Mutating an antibody Fv against a low-complexity protein from Nostocaceae

A lysine on a loop, hemmed in by both antibody chains, was the most distinctive feature of the site. The target was a low-complexity protein from Nostocaceae, possibly just one domain of it. All structures and effects here are computational, with a prediction rather than an assay deciding each outcome.

Target: MPLDYSGQNLRGRSFKGQNLTDANFSKADIRGANFTNAILKDADFTGAKAGLQKRWVIGLFLATLILSLHLIS

Starting Fv: VH: EVKLVESGGGLVQPGGSLKLSCATSGFTFSKHLMYWVRQNSEKRLEWVAFINKHGTSSFYADIVKGRFTISRDNAKNTLYLQMSRLKSEDTAMYYCTRVPPATPESPEFLAPMEDWGQGTLVTVSA VL: DIQMTQTTSSLSASLGDRVTISCRASQDIEKDLNWYQQKPDGTVKLLIFYASRLHSGVPSRFSGSGSGTDYSLTISNLEQEDIATYFCQQDWGVETTFGGGTKLEIL

This is the structural model for those sequences.
């Protein structure tokens, strides 16, 4: 069964390095949550509350990975 | 074409039970979080319940908690609302609604109720 | 619970007019506010989401604005098809709530 965090208050919580494949964050409050190095394949963020910061939190993770790949190559 | 068709409404006595269905077509039902919303005789809209796309977690408005159960059958593309211990204040038109799915790559996680069914009327009267 | 107030329950206007419908939240909802149109036959459609974003297929004469606790829906150049009741909805809390509605009639 995939991890289910639906509707939970997850403000400031760390998911650093966790395998969150197919995890459900729908309607959860993820403001300030740390997803650094987490695996988020197919995770559900329907209605998750991250405000404008959701793009920075998740986008910074993706951008950091891309920059790391360019530095190695 | 997205279709949501509610059914199962009717007249029921206080304390009775009723099961509503929302038959869906025109989209991949199993990707969507779904709601039940009702409109009472004073025309006020009230959220009733929502269920995540897998049906593993359900959430209820306080006024129906313990009496109503939302469920889904993703193989049949159908959403359900089992209502028990009905009260006069449960008299309403009941709508199912669809919200857009979101993934980590989505530009936004917003979940407005994009599509509504036509509703099914539940009347609770002695 | 976040209460949503639409103090104007009914509005009358003429074809071609510009009307503004107000919605107030009991706390800051950070623009997590949607507008819905309910036609007289009961059909409900999404118009605006996130305070100001126009849903696909909605005519551009509809617009939304606001922040914090105060929000509005503006309908420019009213058409006969705009006869409806308009509801705001906050989705900031887990318990989403709706305003009481504003019924628009065209003279």
């Amino acid at each position: 069964m995939p991890l289910d965090y639906s509707g939970q208050n997850l403000r400031g919580r760390s998911f650093k390095g966790q395998n969150l494949t197919d995890a459900n964050f729908s309607k959860a409050d993820i403001r300030g949550a740390n997803f650094t190095n987490a695996i988020l394949k197919d995770a559900d963020f329907t209605g998750a509350k991250a405000g404008l910061q959701k793009r920075w939190v998740i986008g910074l993770f993706l951008a950091t990975l891309i920059l790391s790949l360019h530095l190695i190559s | 074409e997205v279709k949501l068709v509610e059914s199962g409404g009717g007249l029921v006595q206080p304390g009775g039970s009723l099961k509503l269905s929302c038959a869906t077509s025109g989209f991949t039902f199993s990707k969507h979080l779904m709601y039940w919303v009702r409109q009472n005789s004073e025309k006020r809209l009230e959220w009733v319940a929502f269920i995540n796309k897998h049906g593993t977690s359900s959430f209820y408005a306080d006024i129906v908690k313990g009496r109503f159960t939302i469920s889904r059958d993703n193989a049949k593309n159908t959403l359900y609302l089992q209502m028990s211990r009905l009260k006069s204040e449960d008299t309403a038109m009941y709508y199912c609604t669809r919200v857009p799915p979101a993934t980590p790559e989505s530009p936004e996680f917003l979940a407005p109720m994009e599509d509504w069914g036509q509703g099914t009327l539940v009347t609770v009267s002695a | 619970d976040i209460q949503m107030t639409q103090t104007t329950s009914s509005l009358s206007a003429s074809l071609g007019d510009r009307v503004t419908i107000s919605c107030r939240a009991s706390q800051d909802i950070e623009k997590d506010l949607n507008w819905y149109q309910q036609k007289p036959d009961g059909t409900v459609k999404l118009l605006i989401f996130y305070a100001s974003r126009l849903h696909s297929g909605v005519p551009s004469r509809f617009s939304g604005s606001g922040s914090g606790t105060d929000y509005s829906l503006t309908i420019s150049n009213l058409e006969q098809e705009d006869i409806a009741t308009y509801f705001c909805q906050q989705d900031w809390g887990v318990e989403t709530t709706f305003g009481g509605g504003t019924k628009l009639e065209i003279l």

Numbering runs sequentially along each chain, and residues without a VH or VL label belong to the target. The lysine, K27, began against VH L33 and VH F50, hydrogen-bonded to VH Y35 and salt-bridged to VL D91. To one side, CDR-H2 made hydrogen bonds to D4 and S6. To the other, CDR-H3 paired with the backbone of F45 and G47 and covered the nonpolar side chains nearby. Each trial added mutations to the incumbent, the best design so far.

In the first trial, grafting VH A102->N/P104->F/F109->W onto the starting design greatly loosened its predicted grip. The backbone pairing survived. VH F104 exchanged the proline's contact with A43 for F61, while VH W109 left A48 and I58 for I30 and A50. Aromatic rings are reasonable partners for this greasy surface, and the contacts did not explain the loss.

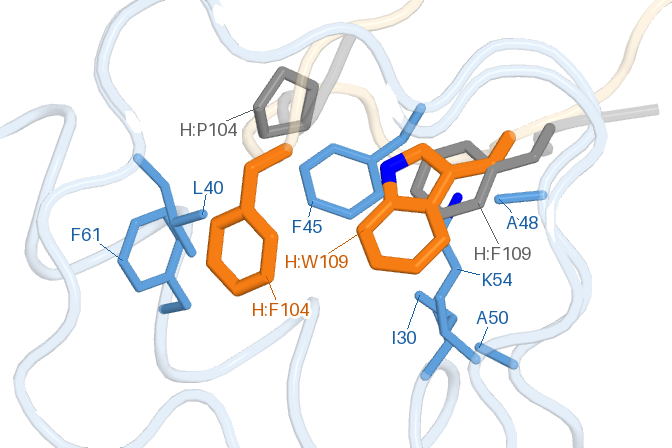
VH F109->W and P104->F near L40, F45 and A48, with old side chains gray, new ones orange and target residues blue. Throughout, dashed lines are the polar contacts of just the one model drawn; the text counts only contacts that most of the models share.

The binder bearing VH Y35->G/N52->D/S57->E was predicted to engage the target far less tightly than the incumbent, and could not be placed reliably. Glycine removed the hydroxyl that had held K27, and two carboxylates replaced neutral hydrogen-bond partners of the acidic D4. Either the missing bond or charge repulsion could have been responsible.

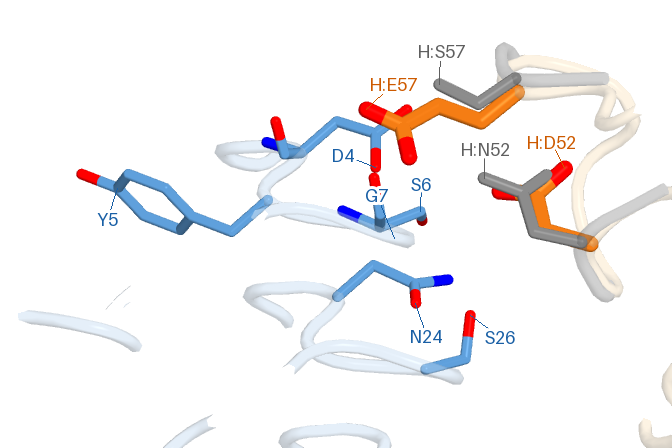
VH N52->D and S57->E near D4, S6 and N24, with the variant overlaid on the earlier design's pose.

Introducing VH A111->P with VL V94->I sharply decreased the computed affinity. The alanine had only grazed T46 and G47, and the proline kept no consistent contact, while VL I94 stayed as peripheral as the valine. The pose shifted, however, and VH F109 lost both F45 and its backbone bond to G47. Proline restricts the main chain and may have distorted CDR-H3.

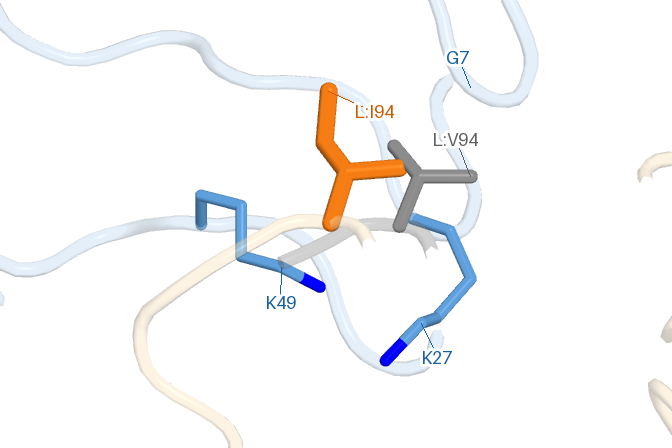
VL V94->I beside G7, K27 and K49.

The next variant, VH Y35->I with VL V94->W, was expected to bind much more weakly than the incumbent, and gave no trustworthy pose. Isoleucine cannot replace the tyrosine's hydrogen bond to K27, and tryptophan added bulk where valine had just skimmed G7 and K27. Their effects could not be separated.

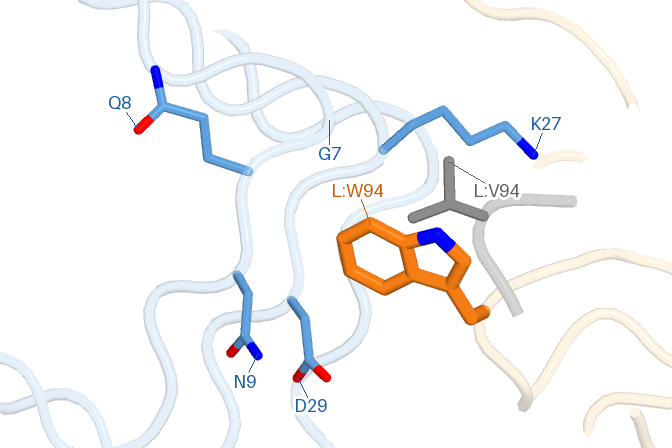
VL V94->W near G7, Q8 and K27.

In the model, VH S57->M/F109->H with VL R53->N seemed strongly unfavorable to binding, leaving the placement uncertain. Asparagine removed a positive charge close to R55, which might have been welcome. But methionine gave up the serine's hydroxyl at D4, and histidine offered a smaller, more polar ring where phenylalanine had covered F45, A48 and I58.

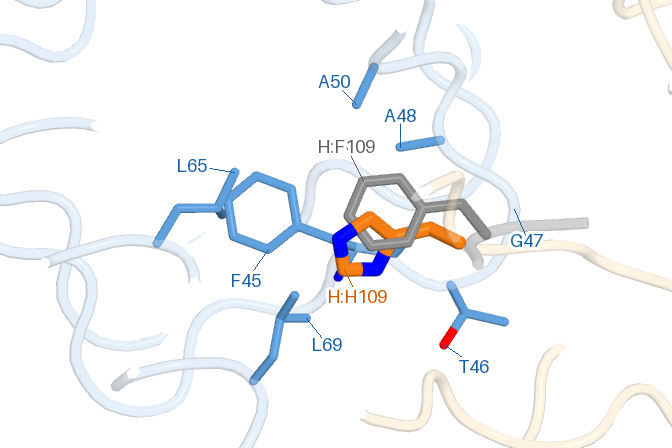
VH F109->H near F45, G47 and A48.

The modeled complex suggested that VH F109->S with VL R53->Y loosened binding severely, again without a dependable pose. The like charge near R55 was gone once more, but so was the ring over F45. Serine can cover little nonpolar surface, which seemed the likelier source of trouble.

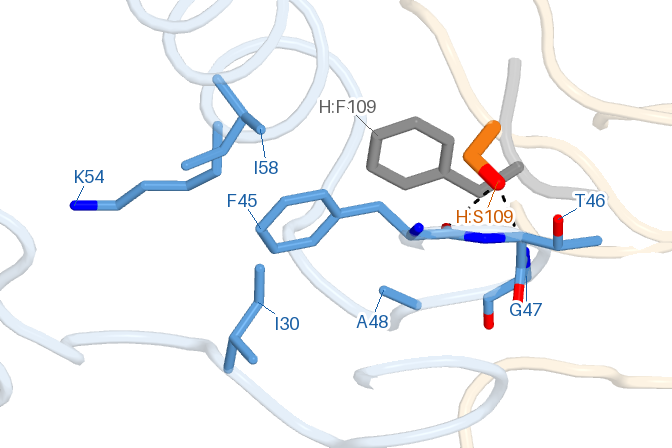
VH F109->S near F45, A48 and I58.

Adding VH F50->Q and VL Y50->M to the incumbent weakened its predicted hold considerably. VH Q50 still lay against K27, and VL M50 gave up only a glancing touch on L52. VL E30 gained a salt bridge to R31, but VH L33 left K27 and VH N52 lost its bonds to D4 and S6. A flat ring may support the lysine's aliphatic stem better than a flexible amide does.

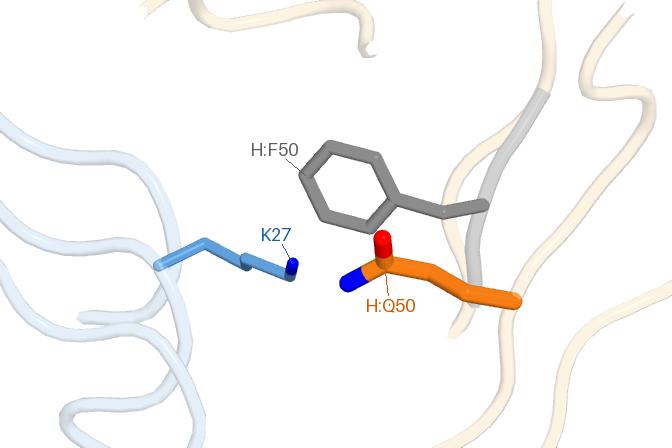
VH F50->Q against K27.

With VH P104->W/E108->D, the binder engaged the target more tightly in the prediction and became the incumbent. The tryptophan kept L40 and F45, traded A43 for F35, and made a main-chain hydrogen bond with K54. The shorter VH D108 lost only faint contacts with K54 and R55. VH K53 gained a bond to the D42 backbone, although VH L33 slipped off K27 and VH N52 released D4 and S6. The indole's reach across the hydrophobic patch was a plausible explanation, but it was not tested alone, and phenylalanine here had been part of a losing combination.

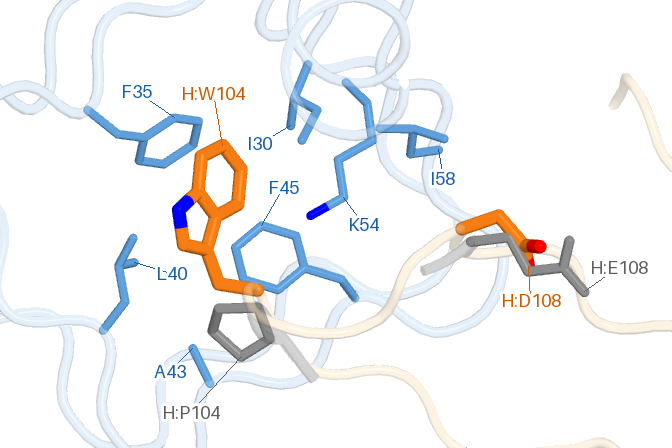
VH P104->W and E108->D near F35, L40, F45 and K54.

Introducing VH L33->F/T56->P/T103->P into this new incumbent lowered the calculated affinity steeply. VH F33 spread from T46 onto S26 and K27, while neither proline kept the threonines' light contacts. VL D32 gained a salt bridge to K49, yet VH W104 lost F35 and its bond to K54. A proline immediately before the tryptophan may have turned it away from its patch.

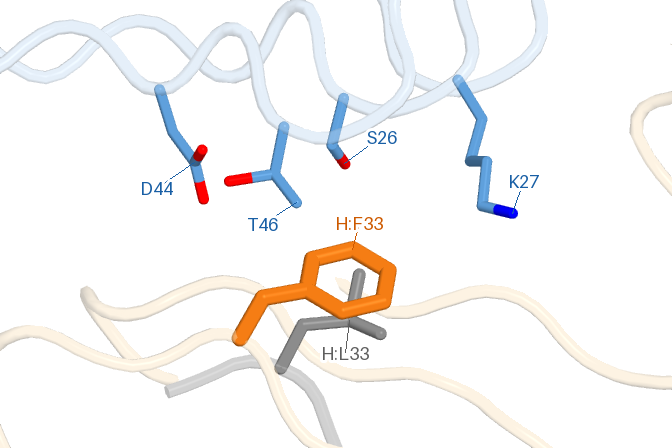
VH L33->F among S26, K27, D44 and T46.

Far weaker binding was forecast for the variant carrying VH S57->E and VL G93->D. The serine had donated a hydrogen bond to D4, whereas the glutamate pressed its own negative charge against it. VL D93 made no lasting contact, even with K27 nearby. VH N52 and VH T56 picked up bonds to D4, but these apparently could not offset the repulsion or the loss of a flexible glycine.

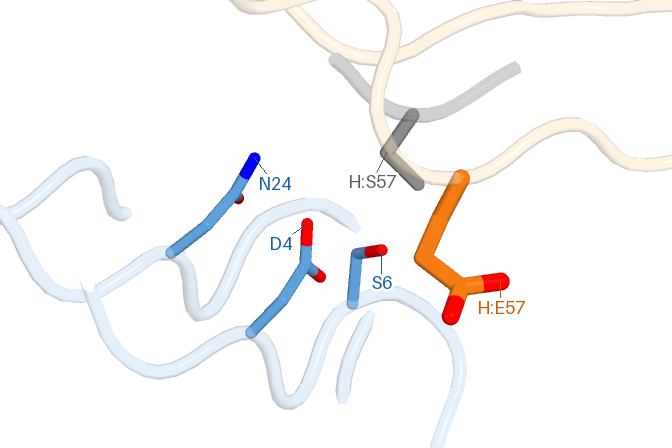
VH S57->E beside D4, S6 and N24.

Placed in the incumbent, VH P100->Y/P101->S with VL Y50->W appeared highly unfavorable to predicted binding. Both VH positions still only brushed T46, and the tryptophan lost the tyrosine's faint touch on R55. VH N52 recovered its hydrogen bonds, while VH A102 came off F45. Removing consecutive prolines might have relaxed CDR-H3, but the contacts offered no clear cause.

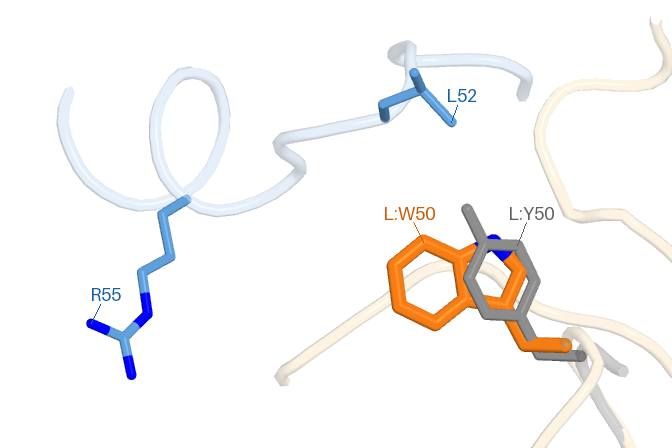
VL Y50->W near L52 and R55.

Modeling indicated that VH Y35->S/F109->M with VL D91->E loosened binding a great deal. The methionine reproduced the phenylalanine's contacts, and VL E91 kept the salt bridge to K27. The obvious casualty was the hydrogen bond from VH Y35 to K27. Serine has a hydroxyl too, but presumably on too short a side chain to reach.

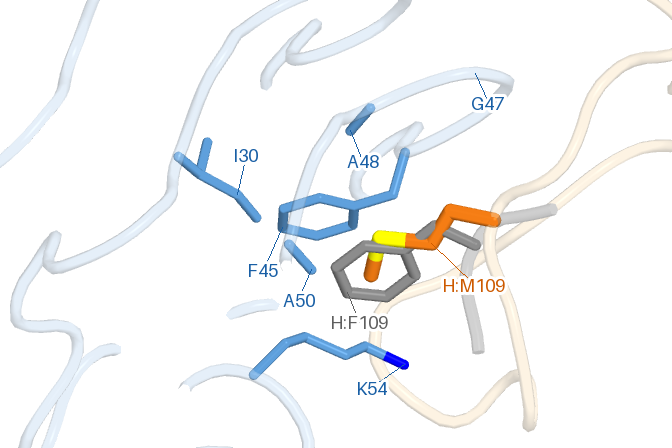
VH F109->M near F45, G47, A48 and A50.

Grafting VH S57->K and VL G93->F onto the incumbent slackened its computed grip markedly. Lysine might seem a natural partner for D4, yet it merely lay against it, forming no salt bridge and forfeiting the serine's hydrogen bond. VL F93 found no stable partner. Together with the glutamate and methionine variants, this suggested that VH 57 needed a short donor more than a charge, although the VL glycine may also have mattered.

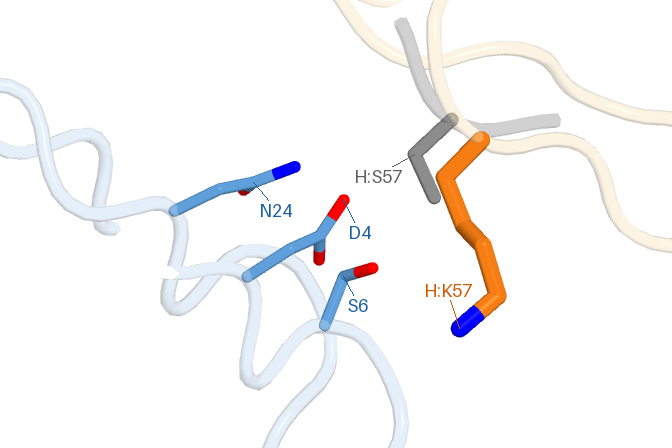
VH S57->K beside D4, S6 and N24.

The binder bearing VH L33->I/F59->S was predicted to engage less tightly than the incumbent, a plain loss though not a severe one. The isoleucine kept T46 and added K27, while VH S59 lost the phenylalanine's contact with S6. The CDR-H2 hydrogen bonds rearranged, with VH S57 moving from D4 to S6. The ring at VH 59 probably helped seat that edge of the interface.

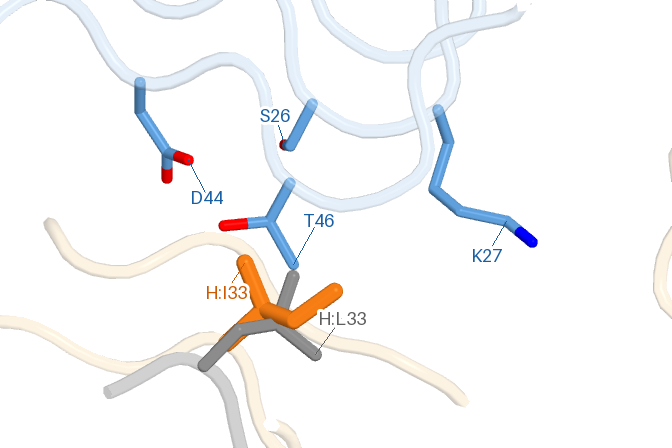
VH L33->I among S26, K27, D44 and T46.

Introducing VH Y35->V/F59->Y with VL E30->Q cut the predicted affinity drastically, and no reliable complex emerged. Tyrosine preserved a ring at the position facing S6, but glutamine could not keep the salt bridge that VL E30 had made with R31. Valine, like the earlier replacements of VH Y35, had no way to hydrogen-bond to K27.

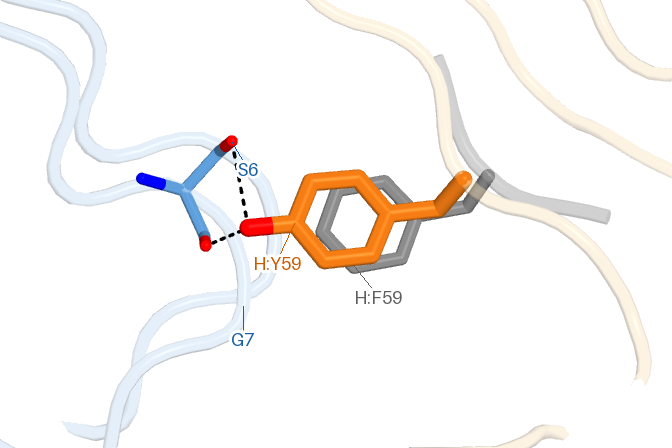
VH F59->Y beside S6 and G7.

The VH S106->L/F109->L variant was expected to show much weaker binding than the incumbent, and its position on the target was unresolved. The serine had made a main-chain hydrogen bond with K54, and the phenylalanine had covered F45, A48 and A50. Leucine is hydrophobic but lacks a flat face, so greasiness alone may not have sufficed at VH 109. The extra bulk at VH 106 could equally have upset the loop.

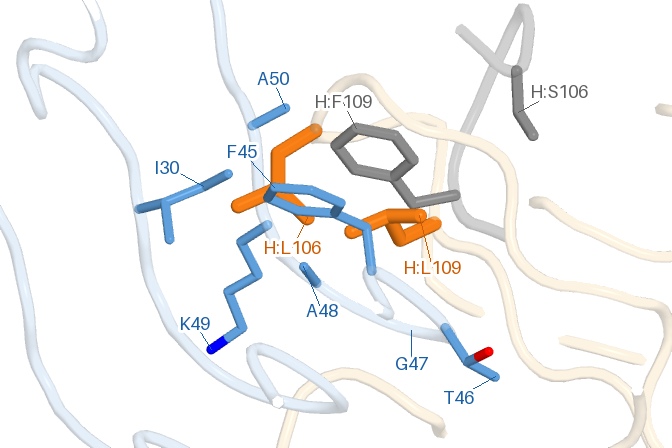
VH F109->L and S106->L near F45, G47 and A48, with the variant overlaid on the earlier design's pose.

The combination of VH P101->Q/F109->Y and VL W92->Y seemed favorable to binding in the model, and displaced the incumbent. VH Y109 retained F45, A48, A50 and the backbone bond to G47, while losing K54. VL Y92 gave up R31 but kept its contact and main-chain bond with K49, and VH Q101 remained marginal at T46. VH L33 returned to K27, and VH N52 regained D4 and S6. Tyrosine's close match to the original ring may explain its fit at VH 109, but no single mutation could be credited.

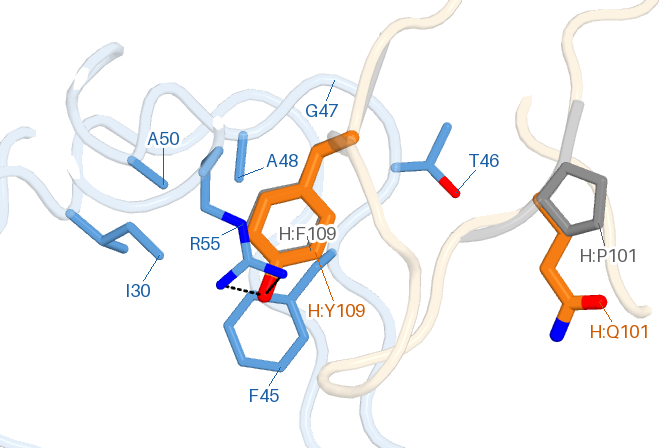
VH F109->Y and P101->Q near F45, T46, G47 and A48.

That design was the best overall, carrying VH P101->Q/P104->W/E108->D/F109->Y and VL W92->Y. It was predicted to bind far better than the start, with a confidently modeled interface.

Final Fv: VH: EVKLVESGGGLVQPGGSLKLSCATSGFTFSKHLMYWVRQNSEKRLEWVAFINKHGTSSFYADIVKGRFTISRDNAKNTLYLQMSRLKSEDTAMYYCTRVPQATWESPDYLAPMEDWGQGTLVTVSA VL: DIQMTQTTSSLSASLGDRVTISCRASQDIEKDLNWYQQKPDGTVKLLIFYASRLHSGVPSRFSGSGSGTDYSLTISNLEQEDIATYFCQQDYGVETTFGGGTKLEIL

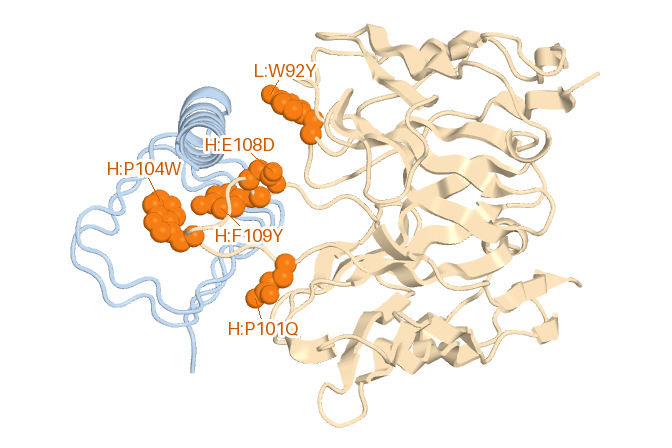
The whole final complex, with the target pale blue, the binder pale orange and the side chains that differ from the start as orange spheres.

For this target, the predictions favored enclosing K27 with a long hydrogen-bonding tyrosine at VH 35, a ring at VH 50, an aliphatic side chain at VH 33 and a carboxylate at VL 91. They favored small neutral donors at VH 52, 56 and 57 around D4 and S6, with an aromatic ring at VH 59 alongside. The hydrophobic face around F45 was best served by tryptophan at VH 104 and tyrosine or phenylalanine at VH 109, with the CDR-H3 backbone paired to F45 and G47. At the edges, the best model had VH K53 and VH H54 meeting D22, and VL D32 and VL Y92 meeting K49.

Because mutations always came in groups, the cautions are inferences. The predictions argued against replacing VH Y35, putting acids or long side chains beside D4, straying from a six-membered aromatic ring at VH 109, or adding prolines to CDR-H3.